An antibody Fv against a DUF2007 domain-containing protein

A methionine sat at the heart of this site, on a helix where nonpolar side chains mixed with acidic ones. The target was a DUF2007 domain-containing protein from unclassified Chloroflexota, and the sequence used may be just one domain of it. Every structure and outcome described here was computed, and none was measured.

Target sequence: MARDWVVVRVAPDQLIAEMWVDLLRQEGVPALIKPSDAVSFMGTSALSCRVLVPQERLEEAEALLADQFGDDEATAP

Starting Fv: VH: EVQLVESGGGLVQPGGSLRLSCAASGFSVRYYYIHWVRQAPGKGLEWVASIFAFSDATYYADSVKGRFTISADTSKNTAYLQMNSLRAEDTAVYYCAREKSPSSKEPALAYWGQGTLVTVSS VL: DIQMTQSPSSLSASVGDRVTITCRASQSISDDLAWYQQKPGKAPKLLIYSASKLQSGVPSRFSGSRSGTDFTLTISSLQPEDFATYYCQQTYTAPRTFGEGTKVEIK

HC and LC denote the binder's heavy and light chains, each numbered sequentially along the sequence shown, without an antibody numbering scheme.

In the starting model, HC Tyr31 of CDR-H1 lay across target Met19, Asp22, Leu23, Gln68 and Phe69, and HC Arg30 formed a salt bridge with target Asp22. From CDR-H2, HC Phe52 rested on target Met19, while HC Phe54 covered target Leu15, Glu18, Met19 and Asp22. CDR-H3 contributed HC Pro102 against target Met19 and Phe69, and HC Ser103 against target Ile16. This design served as the initial running best.

Candidate 1. HC F27R scored above the starting design. The phenylalanine in CDR-H1 had only grazed target Gln68, whereas the arginine lay against that residue and hydrogen-bonded to its backbone. Gln68 sat near the end of a helix, where backbone carbonyls are often free, so a long hydrogen-bond donor probably suited the spot better than a nonpolar ring. The mutation was carried forward.

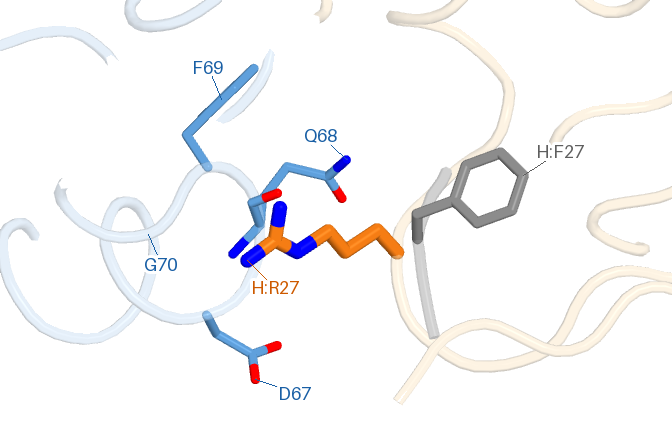
HC F27R beside target Asp67, Gln68, Phe69 and Gly70, with the old side chain in gray, the new one in orange and target residues in blue. Here and below, any dashes link polar atoms that lie close in one sampled model; only those that persist from model to model count as bonds in the text.

Candidate 2. With HC K105F, computed binding went down sharply. The lysine in CDR-H3 had made only glancing contact with target Pro12 and Asp13, and the variant could not be placed on the target with confidence. A flexible positive side chain may suit the edge of that acidic loop better than a ring, but such light contacts did not explain so large a drop. The lysine stayed.

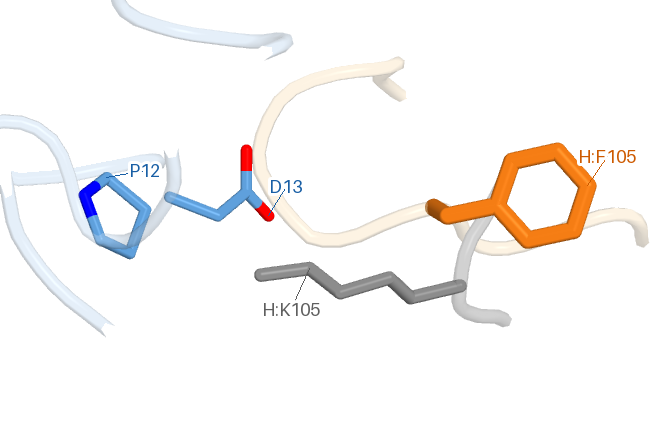
HC K105F near target Pro12 and Asp13, with the variant laid onto the earlier design's pose.

Candidate 3. HC R27H was disfavored by the calculation. The histidine only brushed target Gln68, giving up the arginine's packing and backbone hydrogen bond, although HC Pro102 picked up contact with target Ile16. Like the original phenylalanine, this shorter ring seemed unable to bring a donor to the target backbone. Arginine was retained.

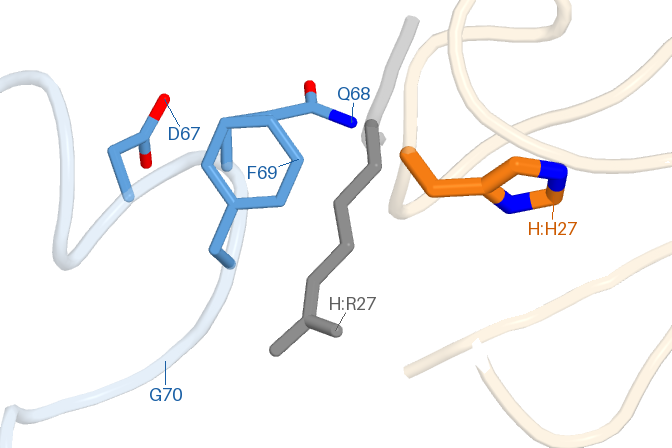
HC R27H next to target Asp67, Gln68, Phe69 and Gly70.

Candidate 4. The HC R30Q variant was expected to be a weaker binder than the running best. The arginine in CDR-H1 had been paired with target Asp22, and the glutamine variant gave no reliable pose. Glutamine can donate hydrogen bonds but carries no charge, which suggested that the salt bridge helped hold the loop on the helix. The mutation was dropped.

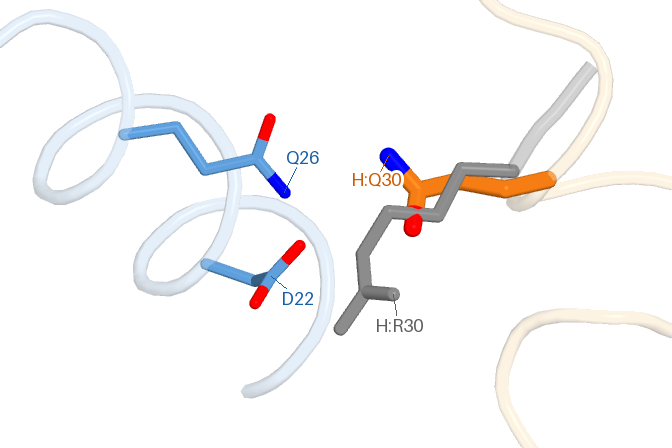
HC R30Q with target Asp22 and Gln26.

Candidate 5. HC F54Y left computed binding essentially unchanged. The tyrosine in CDR-H2 covered target Leu15, Glu18, Met19 and Asp22 just as the phenylalanine had, and its hydroxyl added no hydrogen bond to the target. The shared ring apparently did the work. The running best kept its phenylalanine.

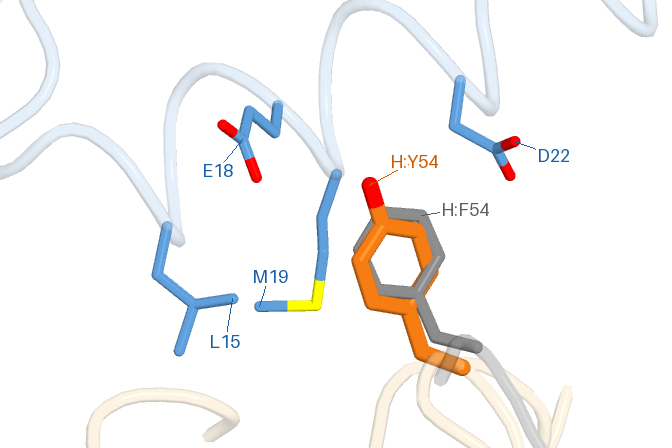
HC F54Y against target Leu15, Glu18, Met19 and Asp22.

Candidate 6. Together, HC Y31N and HC S101T scored far below the running best. The tyrosine had spanned target Met19, Asp22, Leu23, Gln68 and Phe69, with hydrogen bonds to Asp22 and the Leu23 backbone, while the serine in CDR-H3 had hardly reached target Glu73. No dependable pose emerged for the variant. Replacing a broad ring with a small amide was the likelier cause, though the pair did not separate the two effects. Neither mutation was kept.

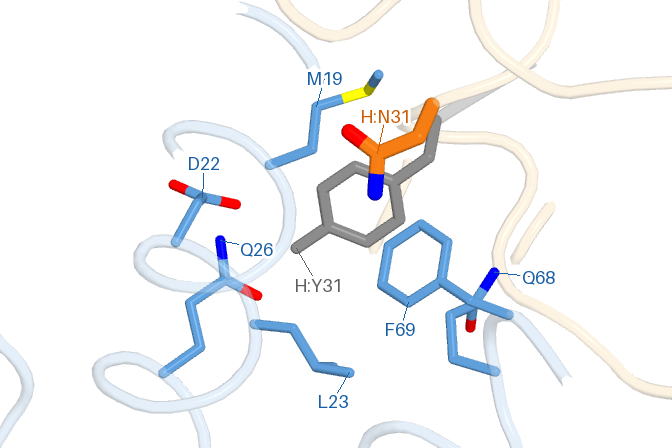
HC Y31N among target Met19, Asp22, Leu23, Gln26, Gln68 and Phe69, with the variant laid onto the earlier design's pose.

Candidate 7. Computed binding went up with HC Y111R. The tyrosine at the end of CDR-H3 had had no lasting contact with the target. The arginine lay against target Asp72, formed a salt bridge with it and hydrogen-bonded to the backbone of target Glu73. HC Arg98 also paired with target Asp72, and HC Arg27 reached target Gly70, while HC Pro102 lost touch with target Phe69. The added positive charge plausibly helped gather the target's acidic tail against the binder. This became the running best.

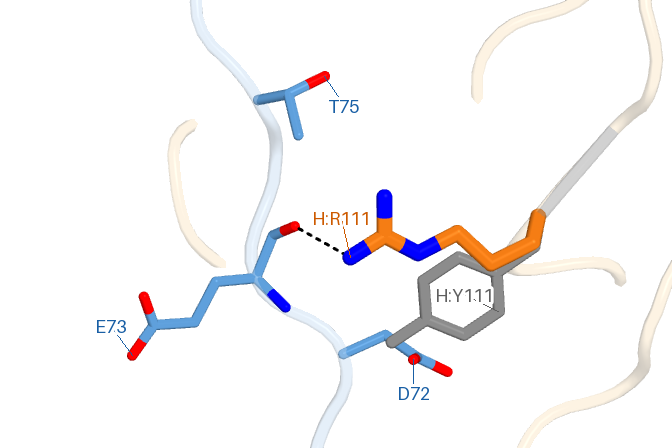
HC Y111R near target Asp72, Glu73 and Thr75, with the old binder laid onto the new pose.

Candidate 8. HC S103F scored below the running best. By this stage the serine in CDR-H3 was nestled against target Trp20 and hydrogen-bonded to it. The phenylalanine leaned on target Ile16 and Phe69 instead. Its nonpolar contacts apparently did not repay the loss of a close polar fit with the tryptophan, and the serine remained.

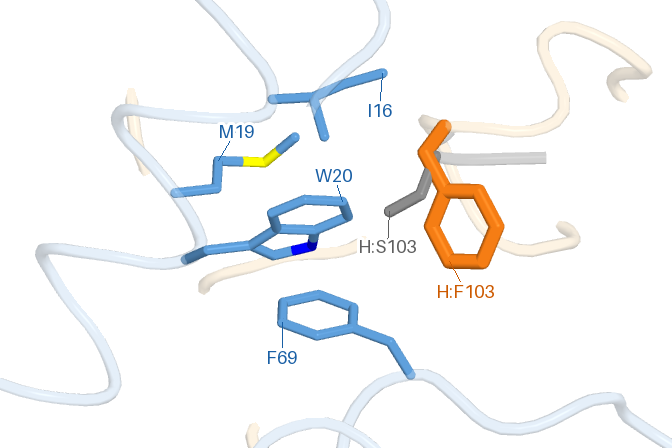
HC S103F among target Ile16, Met19, Trp20 and Phe69.

Candidate 9. The calculation disfavored HC Y31H. The histidine preserved the tyrosine's hydrogen bond to target Asp22 and its packing on target Met19, Leu23 and Phe69, but it no longer packed against target Asp22 or Gln68. A smaller polar ring seemed to do only part of the job, so the tyrosine was kept.

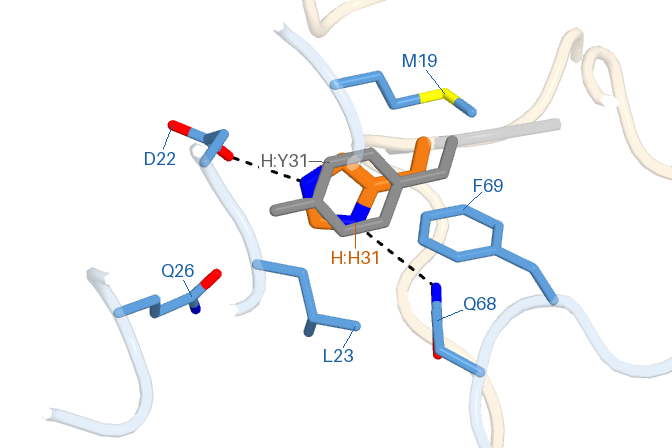
HC Y31H with target Met19, Asp22, Leu23, Gln26, Gln68 and Phe69.

Candidate 10. HC S28R was expected to make a stronger binder. The serine in CDR-H1 had offered only a hydrogen bond from its backbone to target Gln68. The arginine preserved that bond, lay along target Leu23 and Gln68, hydrogen-bonded to target Gln26 and formed a salt bridge with target Glu27. Its length and charge probably brought the acidic end of that helix within reach. The mutation joined the running best.

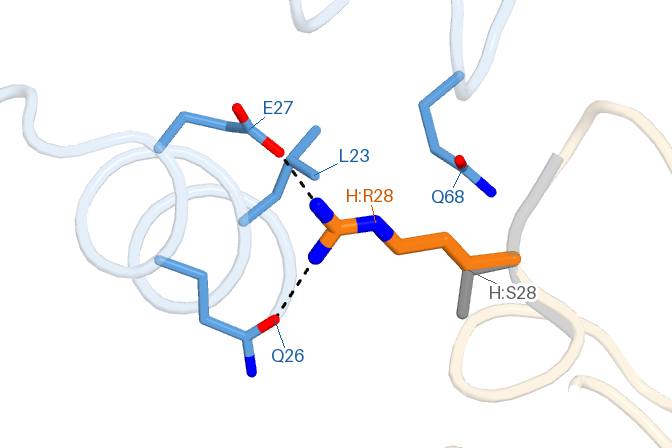
HC S28R beside target Leu23, Gln26, Glu27 and Gln68.

Candidate 11. With HC Y32F and HC R98N combined, computed binding went down. The phenylalanine in CDR-H1 lacked the tyrosine's hydrogen bond to the backbone of target Gln68 and scarcely met that residue. In CDR-H3, the asparagine lost the arginine's salt bridge with target Asp72 and found no steady partner. The pose shifted: HC Arg27 let go of the target backbone at Asp67 and Gly70, and HC Ser103 lost its bond to target Trp20 while gaining contact with target Ile16. Either mutation could have contributed, and both were discarded.

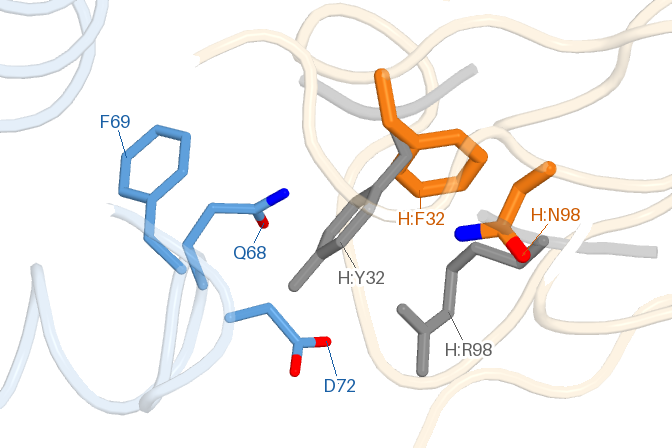
HC Y32F and HC R98N near target Gln68, Phe69 and Asp72.

Candidate 12. HC Y31L was strongly disfavored by the calculation. The leucine still packed against target Met19, Gln68 and Phe69, but lost the tyrosine's packing and hydrogen bonds at target Asp22 and Leu23. Histidine had kept the Asp22 bond and suffered less. Along with the asparagine variant, this suggested that the position needed both a broad ring and a polar tip. The tyrosine stayed.

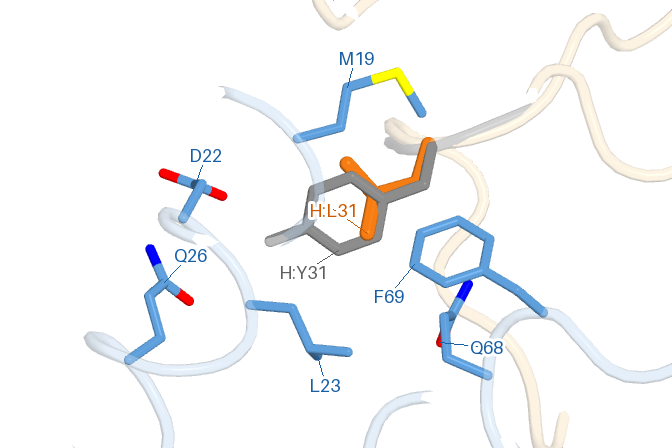
HC Y31L among target Met19, Asp22, Leu23, Gln26, Gln68 and Phe69.

Candidate 13. The pair HC Y32H and HC P102I scored above the running best. The histidine maintained the tyrosine's hydrogen bond to the backbone of target Gln68 and added packing against target Gln68 and Phe69. The isoleucine covered target Ile16 as well as Met19, which the proline had already touched. The backbone of HC Gly26 gained a bond to target Gln68, while HC Arg28 lost target Leu23 and Gln26, and HC Tyr31 lost its packing on target Gln68. A compact donor ring and a larger nonpolar side chain each seemed to suit their surroundings, but the gain could not be assigned to either. Both were carried forward.

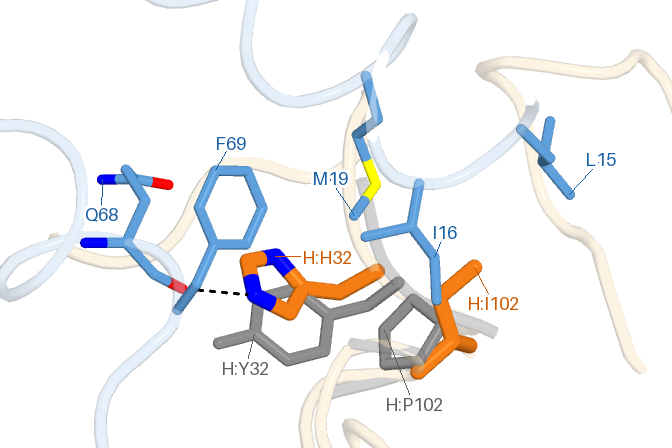
HC Y32H and HC P102I with target Leu15, Ile16, Met19, Gln68 and Phe69.

Candidate 14. HC R98N with HC S103T was expected to give a much weaker binder. The asparagine again forfeited the salt bridge with target Asp72. The threonine left target Trp20, the serine's partner, to touch target Ile16 and hydrogen-bond to target Glu73. HC Arg27 lost its bonds to the target backbone at Asp67 and Gly70, and HC Ser101 came away from target Phe69. The loosening at HC Arg27 echoed candidate 11, hinting at a role for R98N, though the two mutations were not isolated. Neither was adopted.

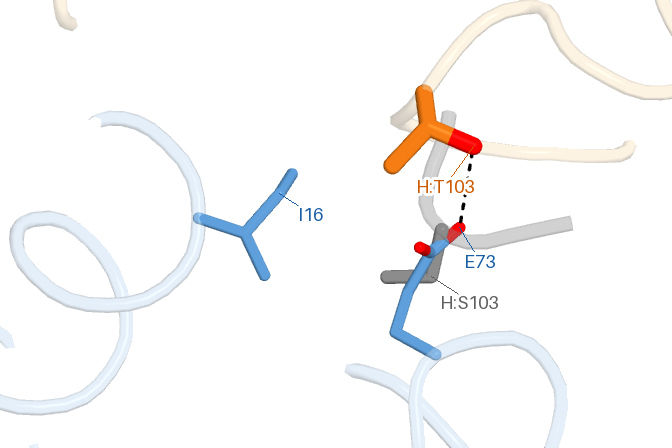
HC S103T near target Ile16 and Glu73, with the old binder laid onto the new pose.

Candidate 15. Computed binding went down steeply with HC R98Y. The tyrosine gave up the salt bridge with target Asp72 and only skimmed target Gln68. HC Gly26 lost its bond to target Gln68 and HC His32 its packing there, although HC Arg28 regained target Leu23. As a lone mutation, this was the clearest evidence that the arginine mattered, probably through its charge, which asparagine had also lacked. The arginine was retained.

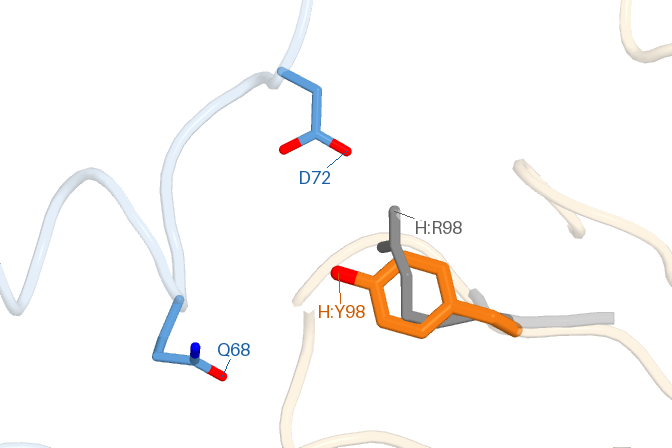
HC R98Y with target Gln68 and Asp72.

Candidate 16. HC S101F together with LC S56R scored below the running best. The phenylalanine extended the serine's contact with target Phe69 to target Ile16 and Met19. In CDR-L2, the arginine traded a backbone-to-backbone hydrogen bond with target Ala74 for packing and a salt bridge with target Glu73. HC Lys100 also paired with target Asp71, but HC Ser103 lost target Trp20 and HC Lys105 lost its packing on target Pro12. The bulky ring may have displaced the tip of CDR-H3, although neither mutation was tested alone. Both were set aside.

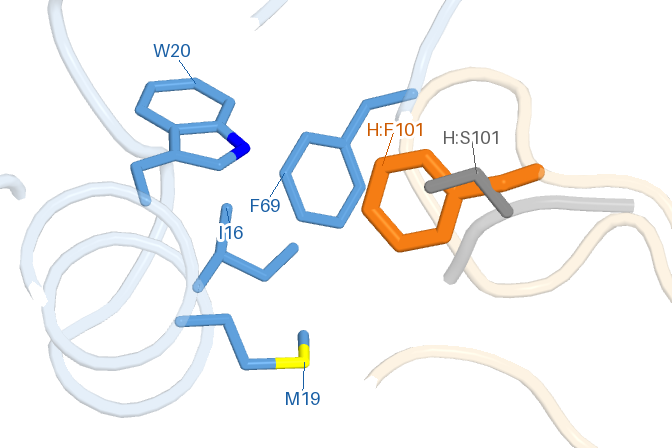
HC S101F among target Ile16, Met19, Trp20 and Phe69.

The best design overall was candidate 13, which carried HC F27R, S28R, Y32H, P102I and Y111R with an unchanged LC. It was expected to be a much stronger binder than the starting design, and its interface was predicted with confidence.

Final Fv: VH: EVQLVESGGGLVQPGGSLRLSCAASGRRVRYHYIHWVRQAPGKGLEWVASIFAFSDATYYADSVKGRFTISADTSKNTAYLQMNSLRAEDTAVYYCAREKSISSKEPALARWGQGTLVTVSS VL: DIQMTQSPSSLSASVGDRVTITCRASQSISDDLAWYQQKPGKAPKLLIYSASKLQSGVPSRFSGSRSGTDFTLTISSLQPEDFATYYCQQTYTAPRTFGEGTKVEIK

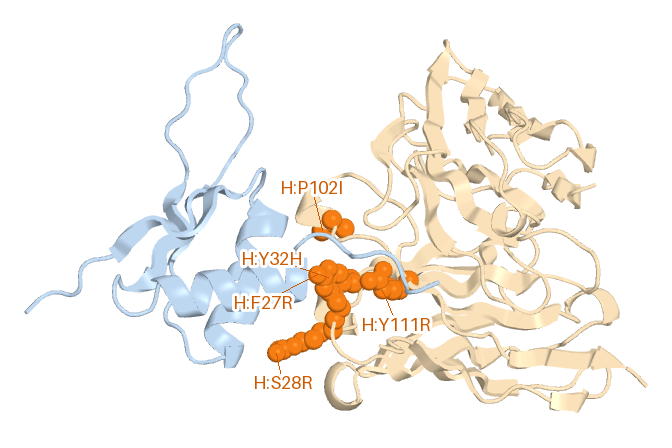
The whole final complex, with the target in pale blue, the binder in pale orange and the side chains that differ from the start as orange spheres.

For this target, the predictions favored a ring-rich center surrounded by positive charge. At the center, HC Tyr31 supplied breadth and hydrogen bonding across target Met19, Asp22, Leu23 and Phe69. HC Phe52 and either phenylalanine or tyrosine at HC 54 covered the same helix. Histidine at HC 32, against target Gln68 and Phe69, and isoleucine at HC 102, against target Ile16 and Met19, were favored as a pair.

Around that center, the calculations preferred arginine at HC 28 for target Glu27, at HC 30 for target Asp22 and at HC 98 for target Asp72. Arginine was also preferred at HC 27, which bound the target backbone at Asp67, Gln68 and Gly70 and ultimately paired with Asp72, and at HC 111, which in the final model kept only its bond to the backbone of target Glu73. The tip of CDR-H3 did best with a small serine at HC 103 for target Trp20 and a lysine at HC 105, which ended up paired with target Asp13. LC Gln55 and Ser56 held the backbone of the target's tail.

The predictions argued against neutralizing HC 30 or 98, shrinking HC 31, or placing rings at HC 27, 103 or 105. They also gave no support to added bulk or new salt bridges that came at the cost of the contact with target Trp20.